Client: The target is a bacterial HicA-family addiction module toxin: MAIDYSNLLGLTARKLITALEKDGFILQRQKGATRLFRHHDGRRVTMHVHKPGQTLKIGTLKEIIENEAQWEEDDLKRLKLLT

The starting antibody Fv, with heavy (HC) and light (LC) chains each numbered sequentially, is: VH: EVQLVESGGGLVQPGGSLRLSCAASGFTPKNFTINWVRQAPGKGLEWVGEIIRQKLGTTTHYAESVKGRFTISRDDSKNSLYLQMNSLKTEDTAVYYCAREYPRKGRKNEGKEYKFPWGQGTTVTVSS VL: DIVMTQTPLSLSVTPGQPASISCKSSQSLDDINGHAFLNWVLQKPGQSPQRLIYEGSKRSSGVPDRFSGSGSGTDFTLKISRVEAEDVGVYYCMQVMGDPTFGQGTKLEIK

Predicted complex (target, then binder):
Amino acid sequence: MAIDYSNLLGLTARKLITALEKDGFILQRQKGATRLFRHHDGRRVTMHVHKPGQTLKIGTLKEIIENEAQWEEDDLKRLKLLT
Amino acid sequence: EVQLVESGGGLVQPGGSLRLSCAASGFTPKNFTINWVRQAPGKGLEWVGEIIRQKLGTTTHYAESVKGRFTISRDDSKNSLYLQMNSLKTEDTAVYYCAREYPRKGRKNEGKEYKFPWGQGTTVTVSS
Amino acid sequence: DIVMTQTPLSLSVTPGQPASISCKSSQSLDDINGHAFLNWVLQKPGQSPQRLIYEGSKRSSGVPDRFSGSGSGTDFTLKISRVEAEDVGVYYCMQVMGDPTFGQGTKLEIK
Repeated sequence: MAIDYSNLLGLTARKLITALEKDGFILQRQKGATRLFRHHDGRRVTMHVHKPGQTLKIGTLKEIIENEAQWEEDDLKRLKLLT
Repeated sequence: EVQLVESGGGLVQPGGSLRLSCAASGFTPKNFTINWVRQAPGKGLEWVGEIIRQKLGTTTHYAESVKGRFTISRDDSKNSLYLQMNSLKTEDTAVYYCAREYPRKGRKNEGKEYKFPWGQGTTVTVSS
Repeated sequence: DIVMTQTPLSLSVTPGQPASISCKSSQSLDDINGHAFLNWVLQKPGQSPQRLIYEGSKRSSGVPDRFSGSGSGTDFTLKISRVEAEDVGVYYCMQVMGDPTFGQGTKLEIK
């Protein structure tokens, strides 16, 4: 549970979306910059993406990783977001 | 124990309004997507809409059959969700359920047994 | 919308015998990894719906192993290996790839 976010600063929306897709999320809805991803186990992730290369604020990263995708450190390593 | 209890159903005339409530206990409603699903008498299940877990504001989606007439909202101080139904039609007659999304098994879950992520339902009858 | 078609719509089964319910979707429900956005839901008489199967084949917590789901793409099957009296109710397949839609339901009765 003690994810070190210092190694995730600068994470781009593109890289995060790739990780979501690797974990089995699919894009369910897109309206403008808002994308809603759904997992077949019922999880949902909402992202606001204006540019694929944009970075995410740390509060947004924490919300997505911990509460929406419900990833732990071993998930982040598996998905190649951490080494 | 996770529990959802619907209330506020009743008899209403076409064109009228009604607000249904969904009282939650055993979990924090803003952390989950909550769905409304209805079942007309003798018919199957129909998804009505959803309120997405809280993030940067409130996001809701609706079935085309109710869009523009129904509104889903959440009151965090009461651990409750609401379905405001306006411009009701006879085809809106149904039992209305609120249902929580299922958590990822074996992760940051609020306990092990989510026996009833659906409420018991509340009946809405729209007739002259 | 994704259309879900169930067959049969009604099923009368002797206790202890198997039952099988078919569900066909108007488009593939598989993700790139082969996981299906398909649930099976049971509504017992006088009760609210409950999820039996998710991801096409995974049983929800507390669901007996006599229930099994299979299939992929557009064709899915729910099987009950030995029907018991408590299994009576209406079974729905439900897709969750888009806005959720349900099959018409299959009413299971004991004869």

Consultant: All structures and binding changes here are computed predictions, not observations.

Client: HC Arg53 forms salt bridges with target Glu63 and Glu68, while HC Lys55 pairs with Glu68 and hydrogen-bonds to Thr46's backbone. Does changing Arg53 to Lys and Lys55 to Arg leave binding unchanged?

Consultant: Yes, predicted binding is about the same, so the starting design remains the incumbent. The variant cannot be placed reliably, but keeping both positive charges may suffice.

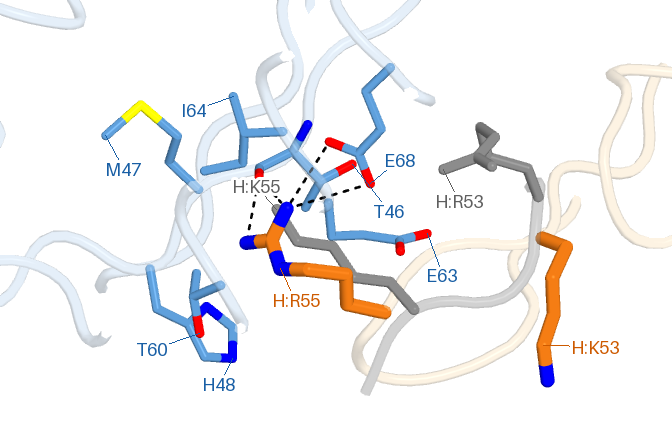
HC Arg53 to Lys and Lys55 to Arg near target Glu63 and Glu68, with old side chains gray, new ones orange and target residues blue. Only one of the repeated predictions is pictured each time, with dashes for its possible hydrogen bonds; the text goes by what most predictions agree on, which may be fewer bonds.

Client: HC Arg104 pairs with target Asp75, close to Arg43 and Arg78. LC Phe37 rests against target Ile26, Arg38, His39 and His40. If we change Arg104 to Thr and Phe37 to Tyr, do we lose affinity?

Consultant: Yes, predicted affinity falls. With two replacements and no dependable structure, neither can be singled out.

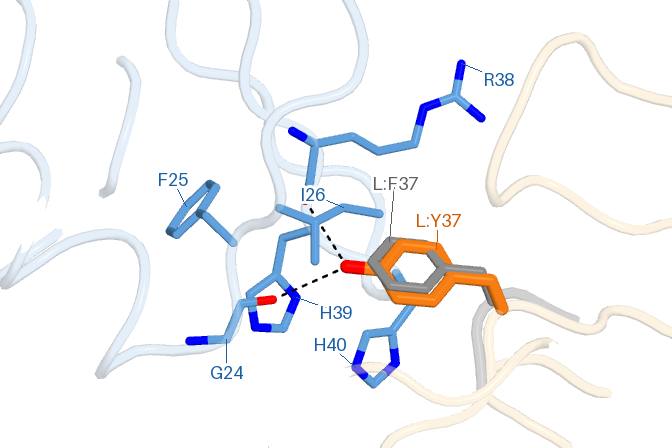
LC Phe37 to Tyr beside target Ile26, Arg38, His39 and His40.

Client: Predict how complex formation responds to LC Phe37 to Glu, on that same patch, plus LC Tyr54 to Met, where there is no steady contact.

Consultant: It is predicted to be disfavoured. The geometry is uncertain, though trading a packed ring for a carboxylate plausibly costs nonpolar contact.

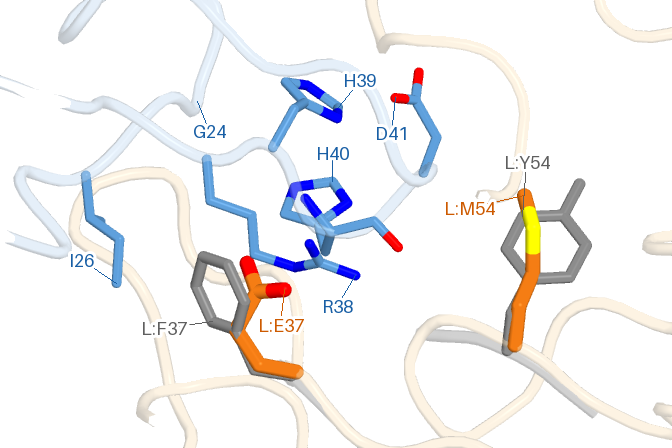
LC Phe37 to Glu and Tyr54 to Met, overlaid on the earlier pose near target Ile26, His40 and Asp41.

Client: LC Val96 hydrogen-bonds through its backbone to target Arg38. Is binding diminished in the Val96 to Ile variant?

Consultant: No, predicted binding is greatly enhanced, and this becomes the incumbent. Ile96 lies against Arg38, and its backbone bonds to target Gln28. HC Ile52 gains target Leu36, while it and HC Thr33 lose their packing against target Arg44. The extra carbon may improve the fit along Arg38's long side chain.

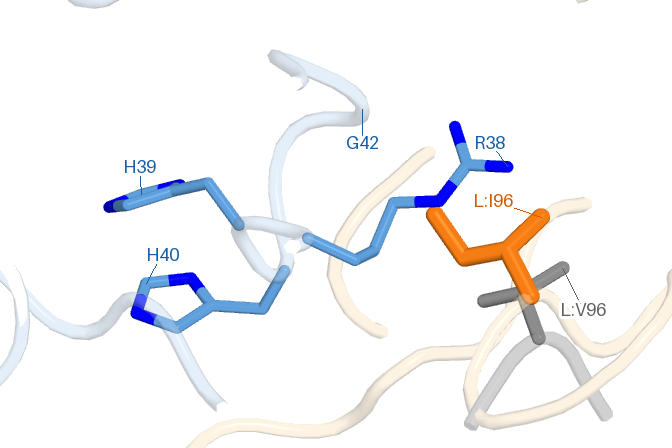
LC Val96 to Ile near target Arg38 and His40.

Client: HC Gly57 has no stable partner. Imagine the incumbent with only Gly57 to Thr. How does affinity compare?

Consultant: It is predicted to be higher, so Thr57 is kept. It only grazes target Thr46 and His48, but the binder shifts. HC Asn31 bonds to target Asn67's backbone and HC Thr33 to target Arg44, while HC Arg53 loses its salt bridges. Threonine may restrict the loop in a way that favours this seating.

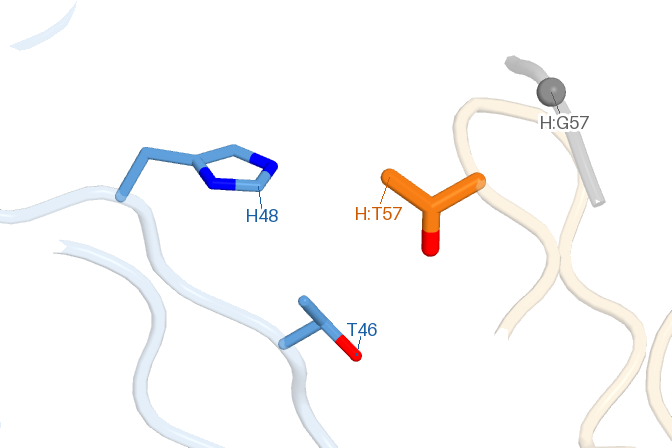
HC Gly57 to Thr near target Thr46 and His48, with the old binder overlaid on the new pose.

Client: LC Phe37 still covers target Ile26, Arg38, His39 and His40. Does Phe37 to Gln leave binding unchanged?

Consultant: No, predicted binding drops sharply. Glutamine keeps Ile26 and hydrogen-bonds to Arg38, but loses both histidines, and HC Glu101's salt bridge to Arg38 disappears. A flexible amide apparently cannot replace the broad aromatic face.

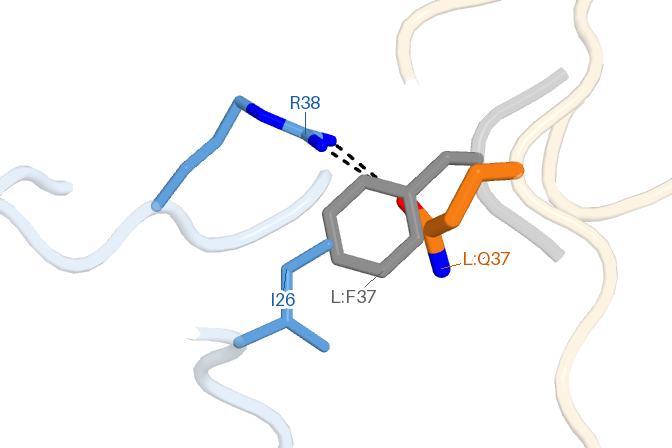
LC Phe37 to Gln near target Ile26 and Arg38, with the old binder overlaid on the new pose.

Client: HC Ile52 sits against target Leu36 and Arg44, and HC Gly106 brushes target Gln70. If we change Ile52 to Met and Gly106 to His, do we lose affinity?

Consultant: Yes, modelled affinity falls. Met52 keeps both partners and His106 holds none. Salt bridges return at HC 53 and 55, but HC Asn31 and Thr33 lose their hydrogen bonds. Either replacement could be unsettling the loops.

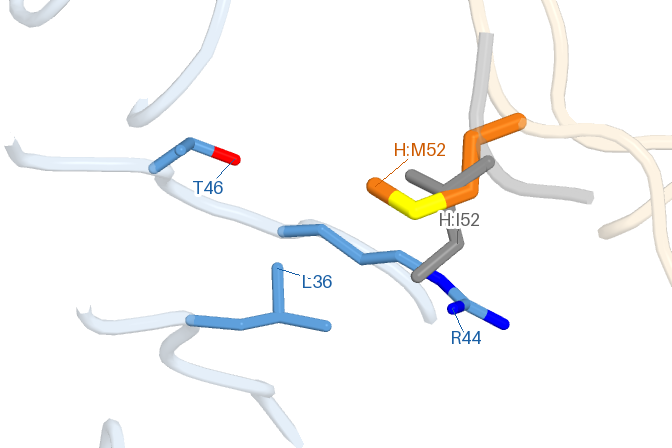
HC Ile52 to Met beside target Leu36, Arg44 and Thr46.

Client: LC Gly98's backbone bonds to target Gln28. Predict the effect of Gly98 to Gln on complex formation.

Consultant: It is predicted to be essentially unaffected, so the incumbent stays. Gln98 only skims target Gln28 and Arg38, suggesting that this backbone bond is dispensable.

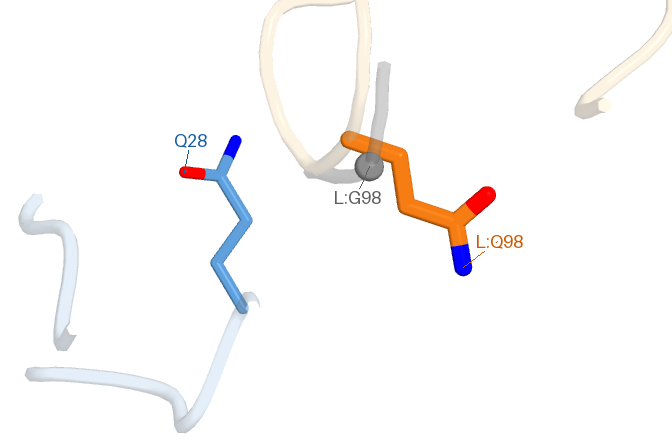
LC Gly98 to Gln beside target Gln28.

Client: HC Gln54 hydrogen-bonds to target Thr46 and Arg44's backbone, and HC Lys55 leans on target Glu63. Is binding diminished with Gln54 to Asn and Lys55 to Arg?

Consultant: Yes, it is predicted to be diminished. Arg55 forms a salt bridge with Glu63, but Asn54 trades its partners for target Glu68. The shorter amide may not reach the target's strand, although its effect is not isolated.

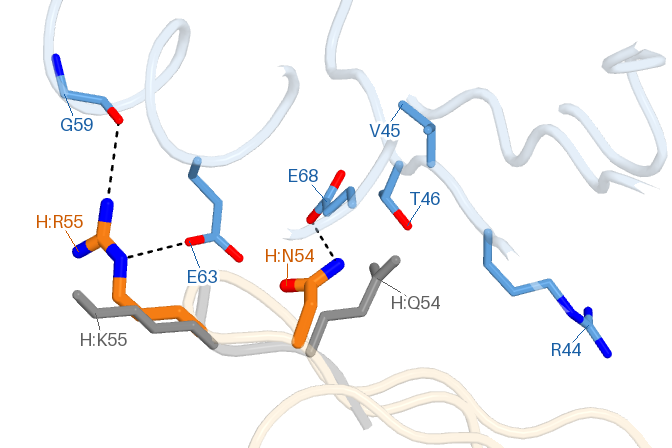
HC Gln54 to Asn and Lys55 to Arg near target Arg44, Thr46, Glu63 and Glu68.

Client: HC Tyr114 lies over target Asp41 and Gly42. Imagine a version differing only by Tyr114 to Lys. How does affinity compare?

Consultant: It is expected to be lower. Lysine finds no lasting contact, even with Asp41. HC Pro103 also loses Gly42, and HC Thr33 loses target Arg44. The ring probably provides a flat surface for this target turn.

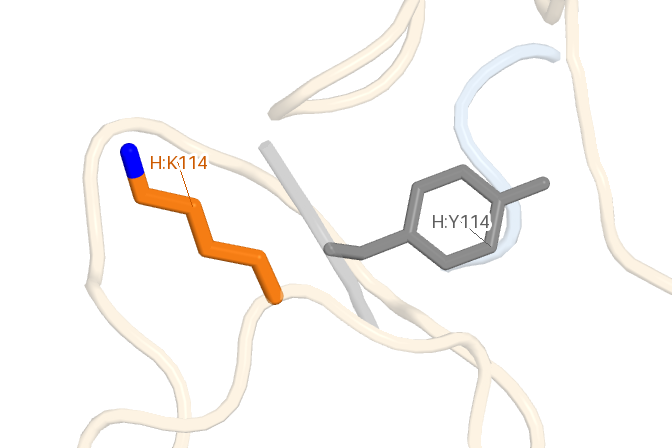
HC Tyr114 to Lys, with the old binder overlaid on the new pose and no target residue close enough to draw.

Client: HC Thr33 touches and hydrogen-bonds to target Arg44. Does Thr33 to Gln leave binding unchanged?

Consultant: No, computed binding goes down. Glutamine keeps both interactions, but HC Glu101 loses its salt bridge to Arg44. The longer side chain may disturb that pairing.

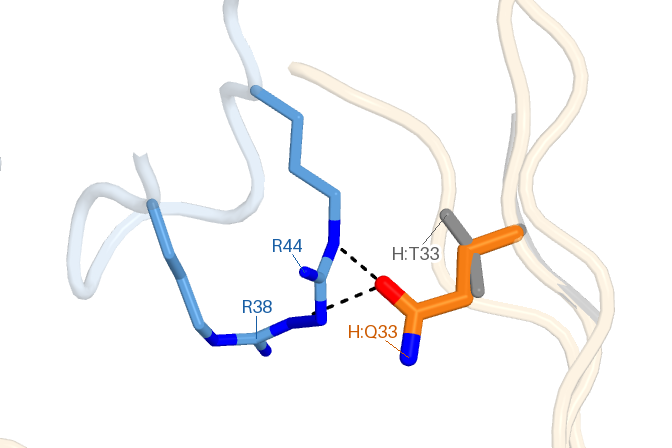
HC Thr33 to Gln near target Arg38 and Arg44.

Client: Back at LC Gly98, with its backbone bond to target Gln28, do we lose affinity with Gly98 to Ile?

Consultant: No, predicted affinity holds, and the incumbent stays. The backbone bond survives, and HC Thr57 settles against target Thr46. The side chain at 98 seems to matter little.

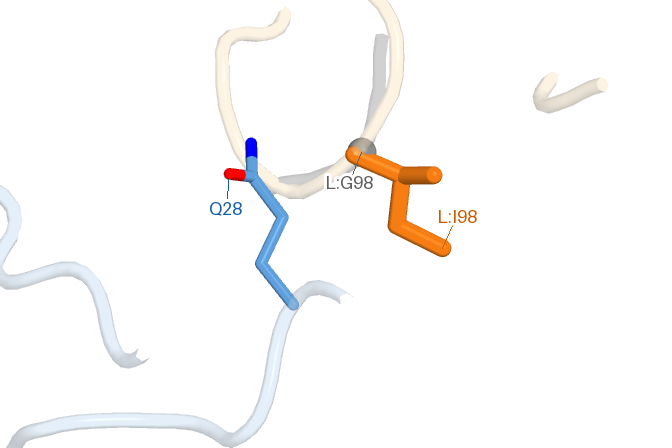
LC Gly98 to Ile beside target Gln28.

Client: LC Ile32 contacts target Lys22, and LC His35 contacts target His40. Predict complex formation after Ile32 to Val and His35 to Val.

Consultant: It is predicted to be favoured, and both join the incumbent. The valines keep those partners, while LC Asp31 gains packing and a hydrogen bond with His40. Smaller side chains may let the loop settle closer, though neither earns the credit alone.

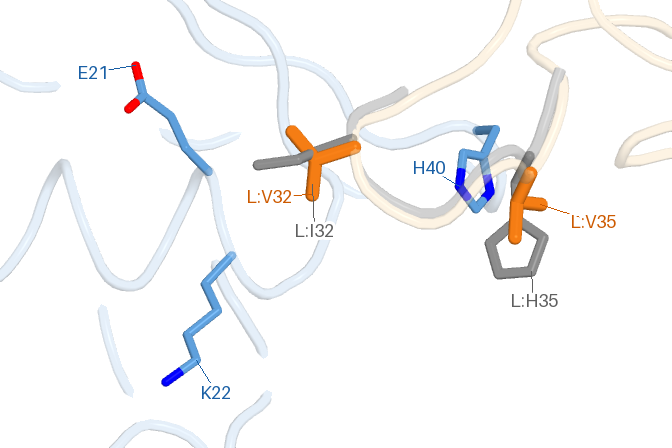
LC Ile32 to Val and His35 to Val near target Glu21, Lys22 and His40.

Client: HC Asn31 bonds to target Asn67's backbone, and HC Thr57 grazes target Thr46 and His48. Is binding diminished with Asn31 to Asp and Thr57 to Ile?

Consultant: Yes, modelled binding is diminished. Neither new residue holds a contact, the binder shifts, and HC Thr33 leaves target Arg44. Aspartate's side chain cannot donate a hydrogen bond and may be repelled by nearby target glutamates, but Ile57 could also contribute.

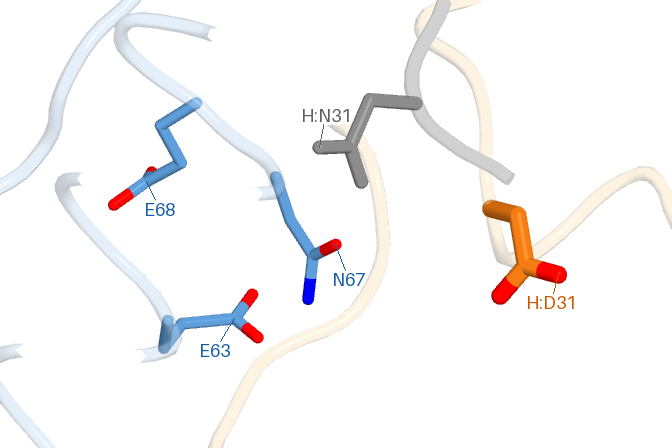
HC Asn31 to Asp near target Glu63, Asn67 and Glu68.

Client: LC Val32 touches target Lys22, and LC Ile96 holds target Arg38 by packing and a backbone bond. Imagine reverting Val32 to Ile and Ile96 to Val. How does affinity compare?

Consultant: Predicted affinity is comparable, so the incumbent stands. Ile32 brushes target Glu21 and Lys22, and Val96 still meets Arg38, though HC Thr33 loses target Arg44. Ile96's earlier advantage may depend on context, or the reversions may offset each other. The contacts do not settle it.

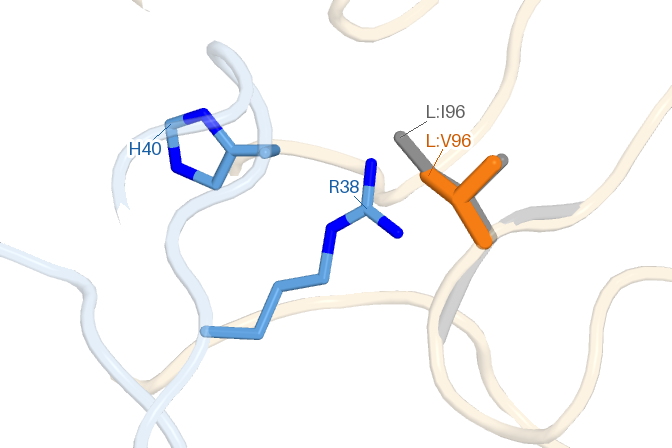
LC Ile96 to Val near target Arg38 and His40.

Client: Which design is best overall?

Consultant: The incumbent, predicted to bind far better than the start, carries HC Gly57 to Thr with LC Ile32 to Val, His35 to Val and Val96 to Ile: VH: EVQLVESGGGLVQPGGSLRLSCAASGFTPKNFTINWVRQAPGKGLEWVGEIIRQKLTTTTHYAESVKGRFTISRDDSKNSLYLQMNSLKTEDTAVYYCAREYPRKGRKNEGKEYKFPWGQGTTVTVSS VL: DIVMTQTPLSLSVTPGQPASISCKSSQSLDDVNGVAFLNWVLQKPGQSPQRLIYEGSKRSSGVPDRFSGSGSGTDFTLKISRVEAEDVGVYYCMQIMGDPTFGQGTKLEIK

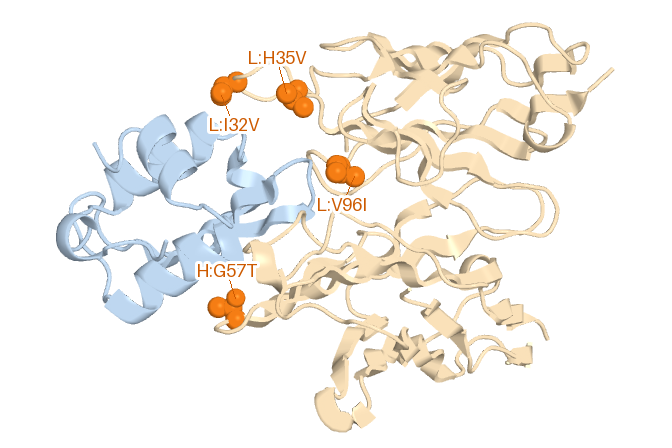
The final complex, with the target pale blue, the binder pale orange and side chains differing from the start as orange spheres.

Client: What does this target want from a binder?

Consultant: The predictions favour phenylalanine at LC 37 against target Ile26, Arg38, His39 and His40, and tyrosine at HC 114 over target Asp41 and Gly42. Branched nonpolar residues suit LC 32, 35 and 96. In the model, acidic HC Glu50, HC Glu101 and LC Asp99 engage the target's Arg44, Arg38 and Arg29, though none is varied.

Compact threonines are favoured at HC 33 and 57, and, less certainly, hydrogen-bonding HC Asn31 and Gln54. LC 98 tolerates larger residues. The predictions argue against polar replacements for LC Phe37, lysine at HC 114, glutamine at HC 33, and gaining salt bridges to target Glu63 or Glu68 at the expense of contacts around Arg44.